The target was a helix-hairpin-helix domain-containing protein from Methylobacteriaceae, and the sequence used may be only one domain of it.

Target sequence: MTPLAESPPLNADRSETQQASDNSGPAAVSVVDLNTASVAELNGLKGGGMIGRAIAQRRPYASVDQLLSKRVLSRSTYERIKNQVTVR

Starting binder, a 118-residue nanobody numbered sequentially rather than by an antibody scheme: EVQLVESGGGLVQPGGSLRLSCTASGMTSDDYLMGWYRQAPGNQRELAATITSGGNTAYADSVKGRFTISRDKNTVYLQMNSLKPEDTAVYYCHLALLPEYGPSLEYWGQGTQVTVSS

Structure prediction before any mutation:
Amino acid sequence: MTPLAESPPLNADRSETQQASDNSGPAAVSVVDLNTASVAELNGLKGGGMIGRAIAQRRPYASVDQLLSKRVLSRSTYERIKNQVTVR
Amino acid sequence: EVQLVESGGGLVQPGGSLRLSCTASGMTSDDYLMGWYRQAPGNQRELAATITSGGNTAYADSVKGRFTISRDKNTVYLQMNSLKPEDTAVYYCHLALLPEYGPSLEYWGQGTQVTVSS
Repeated sequence: MTPLAESPPLNADRSETQQASDNSGPAAVSVVDLNTASVAELNGLKGGGMIGRAIAQRRPYASVDQLLSKRVLSRSTYERIKNQVTVR
Repeated sequence: EVQLVESGGGLVQPGGSLRLSCTASGMTSDDYLMGWYRQAPGNQRELAATITSGGNTAYADSVKGRFTISRDKNTVYLQMNSLKPEDTAVYYCHLALLPEYGPSLEYWGQGTQVTVSS
């Protein structure tokens, strides 16, 4: 029985291209809903920094790409966090 | 305790229109969103339309241009025009309280059947 504490293990090994795997996302990290998540949850997105209030202030969203079209986030920040969020 | 009272729904022919309403009471915050999710048999529940307490809206691509969400005080309306058989589903009123601190709280209506059929 594998421990449930299998964290985000880009057991990244080797000087590999672990960063390059983010376009599909590492396996199944919990996904945060743009419309209902707390500011604290949104501030916890990996690579996002303190973006929670900015996201909350521009609600609602019908799709994740509205973080760009509504100019909520920079392209670089959006690219880092887009696989960690959803619109449920 | 937040309470949601839904009304509307029914049977309509393709191309027809229906209007759903949902009245909310008991909110402890001015920061919330309301909206409608729908679930067809065999499918997952999906967001159709939502509106914030400030009046900003969002729509699923499948309903844009045909559905309009609006609100009057604590009542939200979903005007559904140009209805298609694929809009057949149970529609659930949804409310999320969004406190600045602490977790959001979500509430659901009992569901209202919308059937689009000849």

The site on the target comprised the loop residues Asn35, Thr36, Arg59, Pro60, Tyr61, Ala62, Val87 and Arg88, and the helical residues Asp65, Gln66 and Lys70. All structures and outcomes here were predicted by computer, and none was measured.

In the starting binder, Leu33 of CDR1 lay against target Asn35. In CDR2, Thr50 and Thr52 met target Pro60, while Ala58 spanned target Pro60, Tyr61 and Ala62. In CDR3, Leu98 and Ser104 rested on target Thr36, with Ser104 also hydrogen-bonding to its backbone. Target Arg88 touched the binder's framework Tyr37 and formed a salt bridge with its Glu106. Each trial mutated the working design, meaning the best binder up to that point.

Trial 1 changed Ser29 to Phe and Leu33 to Ile, and the binder was predicted to hold the target about as tightly as the working design. Position 29 had no steady contact either way. Ile33 kept target Asn35 and added Arg59, and framework Leu47 reached target Ala62, but Ser104 lost its hydrogen bond. These gains and losses may have cancelled, and neither mutation was kept.

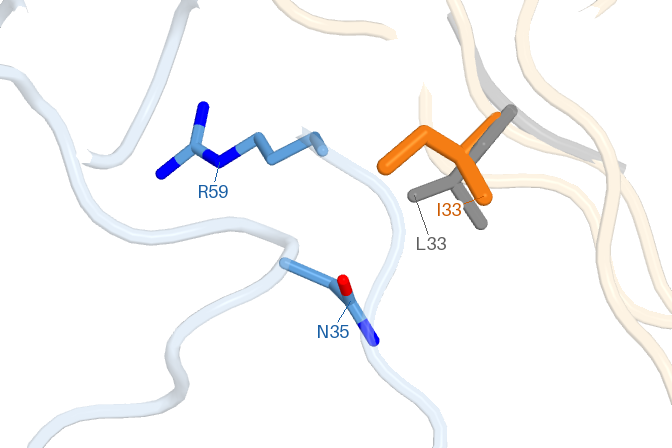
Leu33 to Ile near target Asn35 and Arg59, with the old binder laid onto the new pose, the old side chain gray, the new one orange and target residues blue. Each close-up shows one of several predicted models, with close polar atoms joined by dashes; the text goes by what most predictions agree on, which may be fewer bonds.

In trial 2, Asp31 to Asn and Thr57 to Trp were expected to raise affinity. Position 31 stayed clear of the target, and Trp57 only grazed target Pro60, as threonine had. Elsewhere, binder Leu47 gained nonpolar contacts with target Ala62 and Val87, perhaps outweighing a new approach of binder Glu106 to the like-charged target Asp33. Both mutations entered the working design.

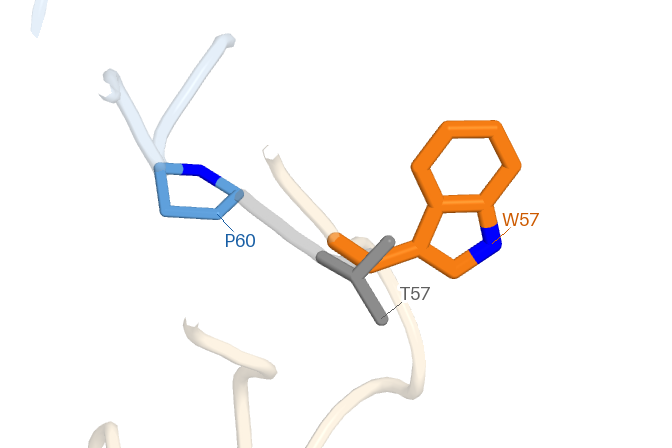
Thr57 to Trp beside target Pro60.

Trial 3 paired Ala58 to Gly with Tyr59 to Phe, giving a modelled interface that was likely worse than the working design's. Without its methyl group, position 58 lost target Tyr61 and only brushed Pro60. Phe59 stayed faintly in touch with target Ala62 but no longer with Gln66. The binder shifted and Leu47 lost both contacts, suggesting that the removed atoms had helped seat CDR2. The pair was dropped.

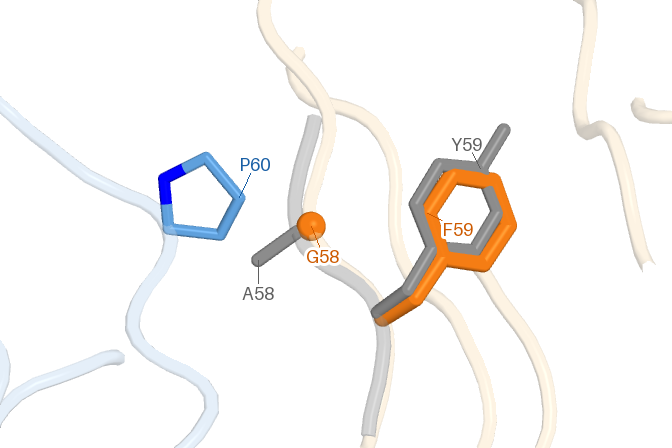
Ala58 to Gly and Tyr59 to Phe near target Pro60, with the old binder laid onto the new pose.

In trial 4, Leu33 to Asn and Thr52 to Asp produced far looser predicted binding. The variant could not be placed reliably on the target, so its contacts were unknown. The old residues had rested on target Asn35 and Pro60, respectively. A proline ring offers a carboxylate no hydrogen-bond donor, so Asp52 may have been a poor partner, though Asn33 also removed nonpolar surface. Neither was retained.

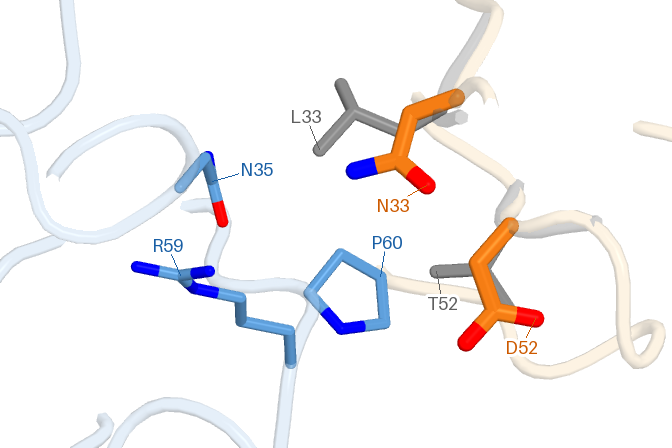
Leu33 to Asn and Thr52 to Asp on the earlier design's pose, with target Asn35, Arg59 and Pro60.

Trial 5 combined Ala58 to Pro, Ala96 to Gln and Ser104 to Ala, and the variant was predicted to bind much worse. No dependable pose emerged. Proline could have distorted the backbone facing target Pro60 and Tyr61, glutamine added bulk near target Thr36, and Ala104 lacked the hydroxyl available for hydrogen bonding there. Any of these might have been responsible, and all were discarded.

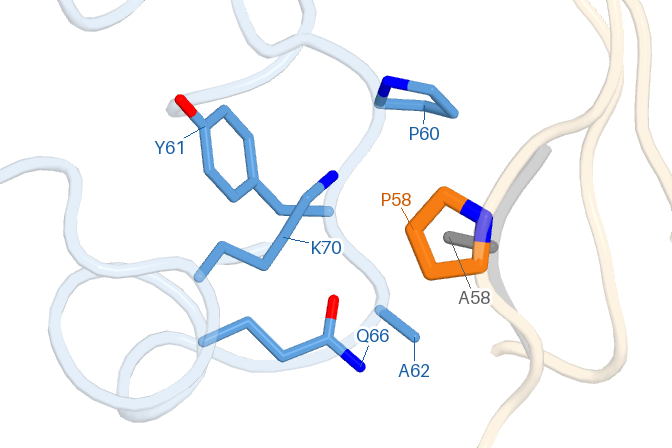
Ala58 to Pro on the earlier design's pose, with target Pro60, Tyr61, Ala62, Gln66 and Lys70.

Under trial 6's Leu33 to Ile, Ala58 to Leu and Tyr59 to Phe, the computed interface became far weaker. Its arrangement was too uncertain to read. Ile33 had been tolerated in trial 1, which pointed toward the CDR2 pair, and leucine may have been too large for alanine's place against target Pro60 and Tyr61. The working design stood.

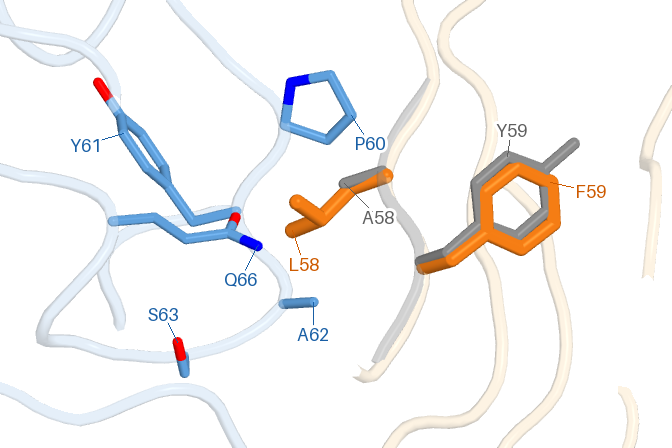
Ala58 to Leu and Tyr59 to Phe on the earlier design's pose, with target Pro60, Tyr61, Ala62, Ser63 and Gln66.

After Ala96 to Ser and Leu98 to Tyr in trial 7, the binder was predicted to hold on much more loosely. It found no convincing position. Ala96 had skimmed target Thr36 and Leu98 had lain against it, so a new hydroxyl and a long, rigid aromatic side chain may have spoiled a compact nonpolar fit. Both were set aside.

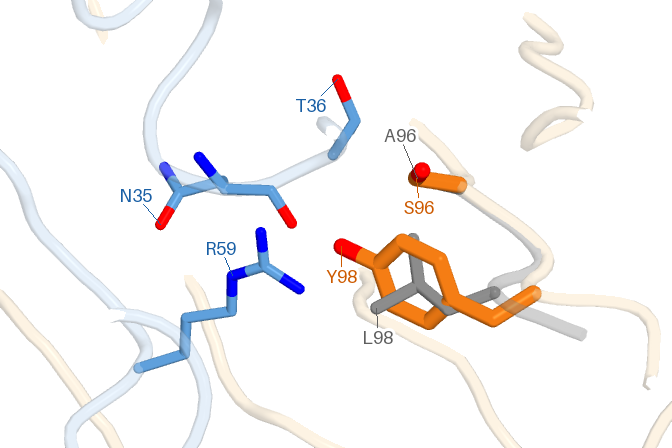
Leu98 to Tyr and Ala96 to Ser on the earlier design's pose, with target Asn35, Thr36 and Arg59.

Trial 8's Thr50 to Lys and Thr52 to Phe were expected to lower affinity sharply. The binding geometry was left unresolved. Both threonines had touched target Pro60, and their larger replacements plausibly crowded it. Lysine also brought positive charge toward the loop bearing target Arg59. Neither was carried forward.

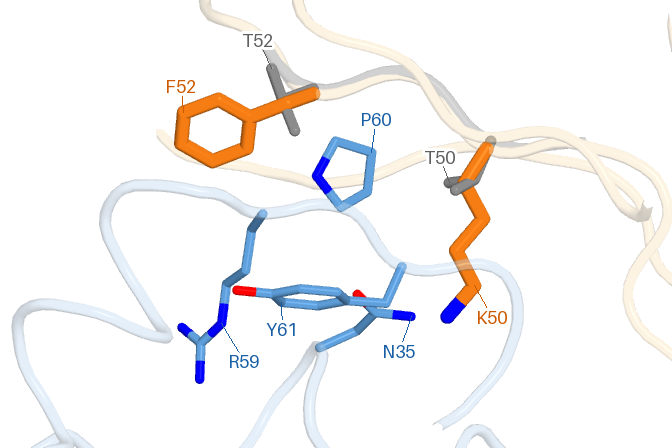
Thr50 to Lys and Thr52 to Phe on the earlier design's pose, with target Asn35, Arg59, Pro60 and Tyr61.

Trial 9 changed Thr50 to Phe and Asn56 to Ile, and the modelled interface was likely far poorer. No trustworthy pose was obtained. Asn56 had only skirted target Arg59 and Pro60, whereas Thr50 had sat directly against Pro60, making bulk at position 50 the more natural suspect, though an unproven one. The working design was unchanged.

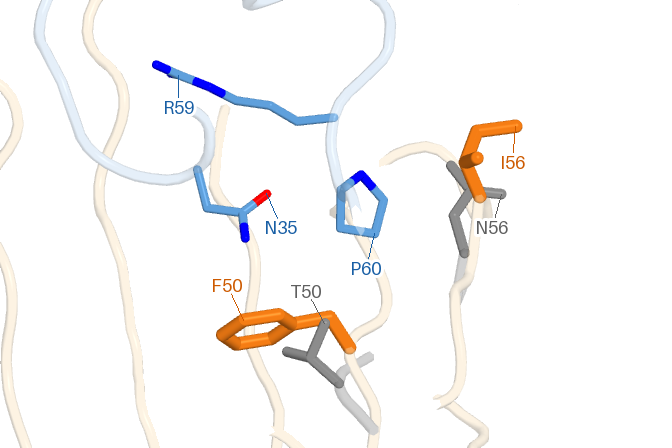
Thr50 to Phe and Asn56 to Ile, with target Asn35, Arg59 and Pro60.

In trial 10, Leu33 to Asn and Asn56 to Gln gave much looser predicted binding. The variant had no well-defined placement. Glutamine merely lengthened a peripheral side chain, while Asn33 had now appeared in two large losses. This suggested that target Asn35, although polar itself, was better met by a hydrocarbon side chain. Both mutations were dropped.

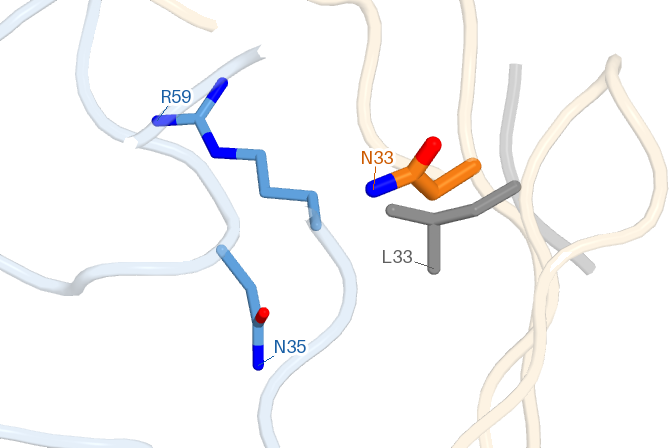
Leu33 to Asn, with target Asn35 and Arg59.

Trial 11 introduced Leu33 to Ile and Asn56 to Asp, and the variant was predicted to bind better than the working design. Ile33 again reached target Arg59 as well as Asn35. Asp56 remained in light contact with target Arg59 and Pro60, where its negative charge may have complemented the arginine, although no salt bridge appeared. Ile33 had brought no net gain with a different partner in trial 1, so the credit could not be divided. Both were kept.

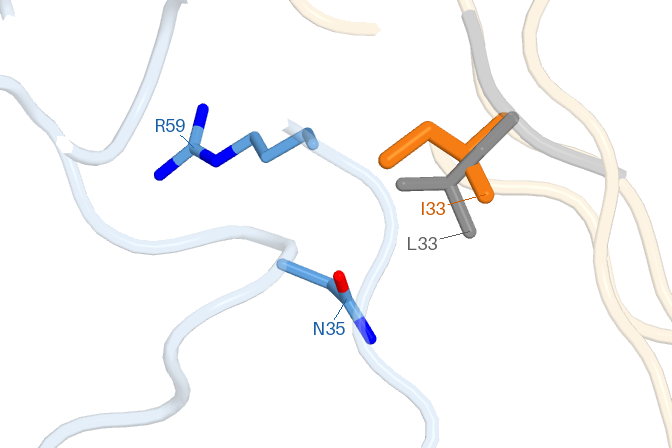
Leu33 to Ile near target Asn35 and Arg59, with the old binder laid onto the new pose.

Under trial 12's Ser29 to Tyr, Thr50 to Pro and Leu97 to Glu, the computed interface became far stronger. Positions 29 and 97 made no steady target contact before or after. Pro50 took over threonine's contact with target Pro60, and its compact, nonpolar ring may have fitted better or stiffened CDR2. Binder Leu47 and Ala58 both lost target Ala62, however, and the contacts alone did not explain so large a gain. All three mutations joined the working design.

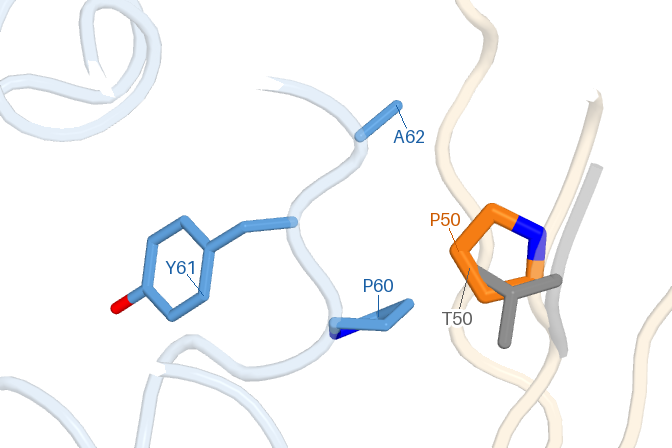
Thr50 to Pro, with target Pro60, Tyr61 and Ala62.

After Thr52 to Ile and Ala58 to Ser in trial 13, the binder's predicted hold was far looser. Its pose could not be established. Isoleucine kept threonine's branching but added bulk and removed a hydroxyl beside target Pro60, while serine added a hydroxyl against target Pro60 and Tyr61. Even modest changes seemed poorly tolerated on this patch, and neither was adopted.

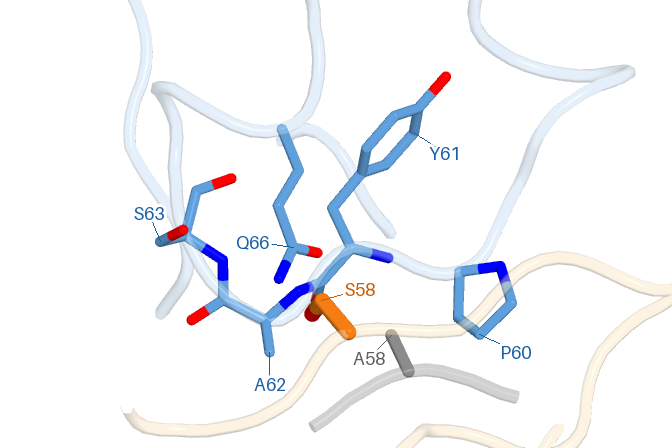
Ala58 to Ser on the earlier design's pose, with target Pro60, Tyr61, Ala62, Ser63 and Gln66.

In trial 14, Asp56 to Phe and Ser104 to His were expected to reduce affinity. Phe56 brushed target Arg59 and Pro60 as aspartate had, and His104 still lay against target Thr36. These unchanged contacts offered no explanation, though losing the negative charge near the arginine could have contributed. The pair was not kept.

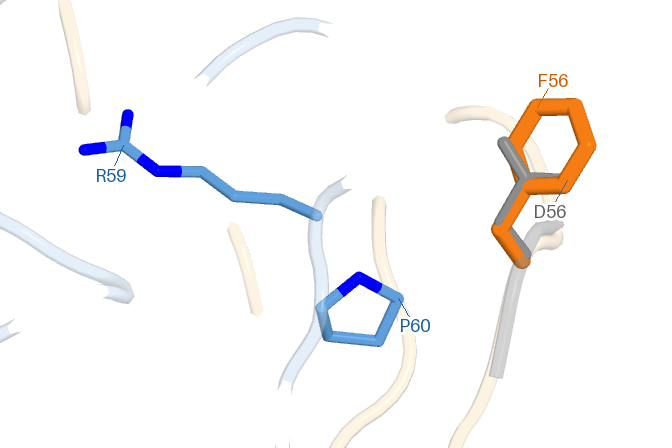
Asp56 to Phe, with target Arg59 and Pro60.

Trial 15 combined Ala96 to Gly with Glu106 to Tyr, and the modelled interface was likely much worse. Gly96 lost its light touch on target Thr36. Tyr106 gave up the salt bridge to target Arg88, instead leaning on and hydrogen-bonding to Thr36. The binder moved, and Ser104 traded its packing on Thr36 for a hydrogen bond to that residue's backbone. The new bonds apparently could not replace what was lost, and both mutations were discarded.

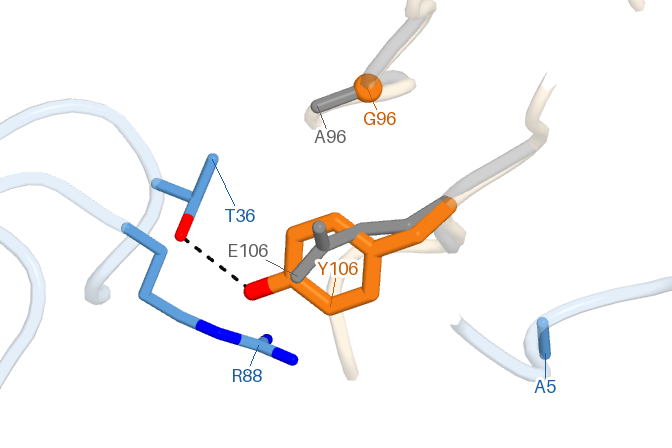
Glu106 to Tyr and Ala96 to Gly, with target Ala5, Thr36 and Arg88 and the old binder laid onto the new pose.

In trial 16, Leu98 to Thr and Glu106 to Asp produced looser predicted binding. The smaller Thr98 still met target Thr36, but Asp106 had no steady target contact. Aspartate carries glutamate's charge on a side chain one carbon shorter, so reaching target Arg88 seemed to require length as well as charge. The working design remained.

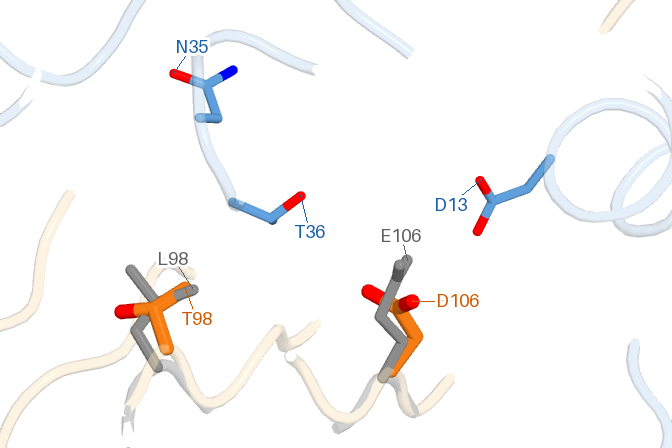
Leu98 to Thr and Glu106 to Asp, with target Asp13, Asn35 and Thr36 and the old binder laid onto the new pose.

Trial 17 changed Pro50 to Leu and Ala96 to Val, and the variant was predicted to bind far worse. Leu50 kept target Pro60, Val96 pressed more fully on target Thr36, and binder Leu47 and Ala58 regained target Ala62. However, Leu47 lost target Val87, and binder Tyr59 lost a backbone hydrogen bond to target Gln66. The extra bulk may have disturbed the fit, even though it also parted binder Asp61 from the like-charged target Asp65. Neither mutation was retained.

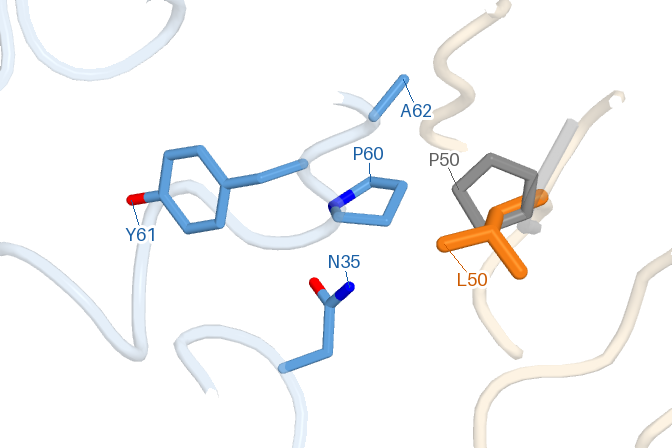
Pro50 to Leu, with target Asn35, Pro60, Tyr61 and Ala62.

Under trial 18's Trp57 to Gln and Leu98 to Asp, the computed interface became much weaker. Gln57 still grazed target Pro60 but lost tryptophan's light contact with target Lys70. Asp98 left target Thr36 and formed a salt bridge with target Arg59. An exposed salt bridge often gains little over contact with water, and this one apparently did not repay the lost nonpolar contacts. Both were dropped.

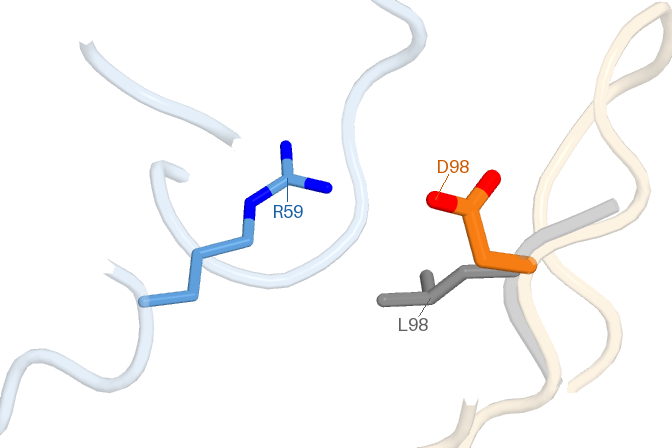
Leu98 to Asp beside target Arg59, with the old binder laid onto the new pose.

After Ile33 to Val and Ile51 to Gly in trial 19, the binder was predicted to hold on far more loosely. No reliable complex emerged. Valine shortened the side chain facing target Asn35. Ile51 had scarcely touched target Pro60, but this position usually supports a nanobody's core, so glycine may have loosened CDR2 from within. Neither was kept.

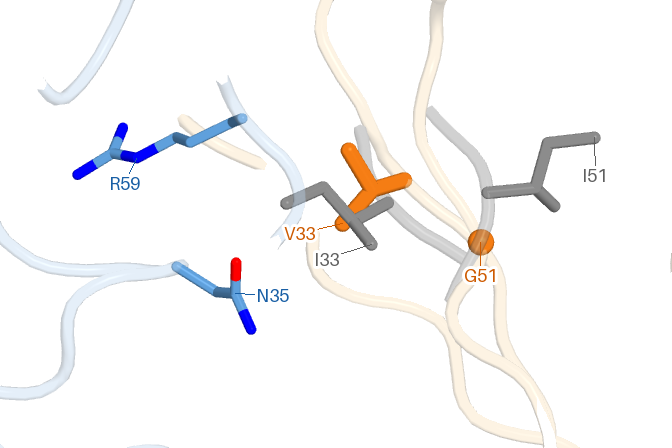
Ile33 to Val and Ile51 to Gly on the earlier design's pose, with target Asn35 and Arg59.

The best design overall came from trial 12, with a confidently modelled interface and far better predicted binding than the start. It carried Ser29 to Tyr, Asp31 to Asn, Leu33 to Ile, Thr50 to Pro, Asn56 to Asp, Thr57 to Trp and Leu97 to Glu.

Final sequence: EVQLVESGGGLVQPGGSLRLSCTASGMTYDNYIMGWYRQAPGNQRELAAPITSGGDWAYADSVKGRFTISRDKNTVYLQMNSLKPEDTAVYYCHLAELPEYGPSLEYWGQGTQVTVSS

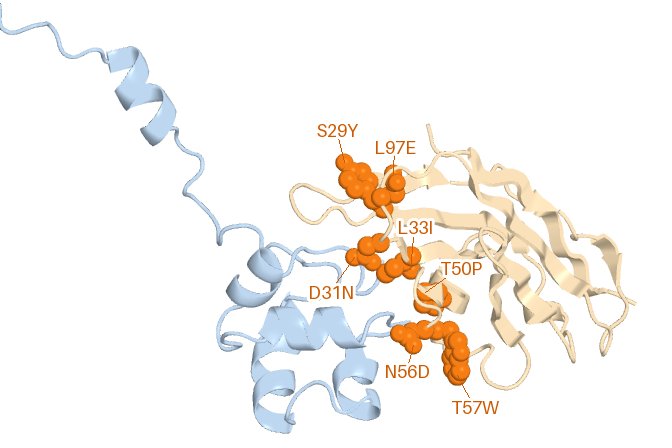
The whole final complex, with the target pale blue, the binder pale orange and side chains that differ from the start as orange spheres.

Because mutations always came in groups, the preferences at single positions remained inferences. Around target Pro60 and Tyr61, the predictions favored compact binder residues: Pro50, Thr52 and Ala58. They favored medium-sized aliphatic side chains on the neighboring loop, with Ile or Leu at binder position 33 against target Asn35 and Leu98 against target Thr36, accompanied by the small Ala96 and Ser104. At target Arg88 they favored the long, acidic Glu106, while binder Tyr37 lay against that arginine and hydrogen-bonded to its backbone. Binder Leu47 on target Val87 and the backbone bond from binder Tyr59 to target Gln66 completed the interface, with Asp56 and Trp57 at its rim.

The predictions argued against bulk at binder positions 50 and 52, against shrinking or enlarging Ala58 and Ala96, against polar replacements at 33 and 98, and against shortening or neutralizing Glu106. Above all, they favored preserving the close fit and the existing salt bridge over trading them for new polar contacts.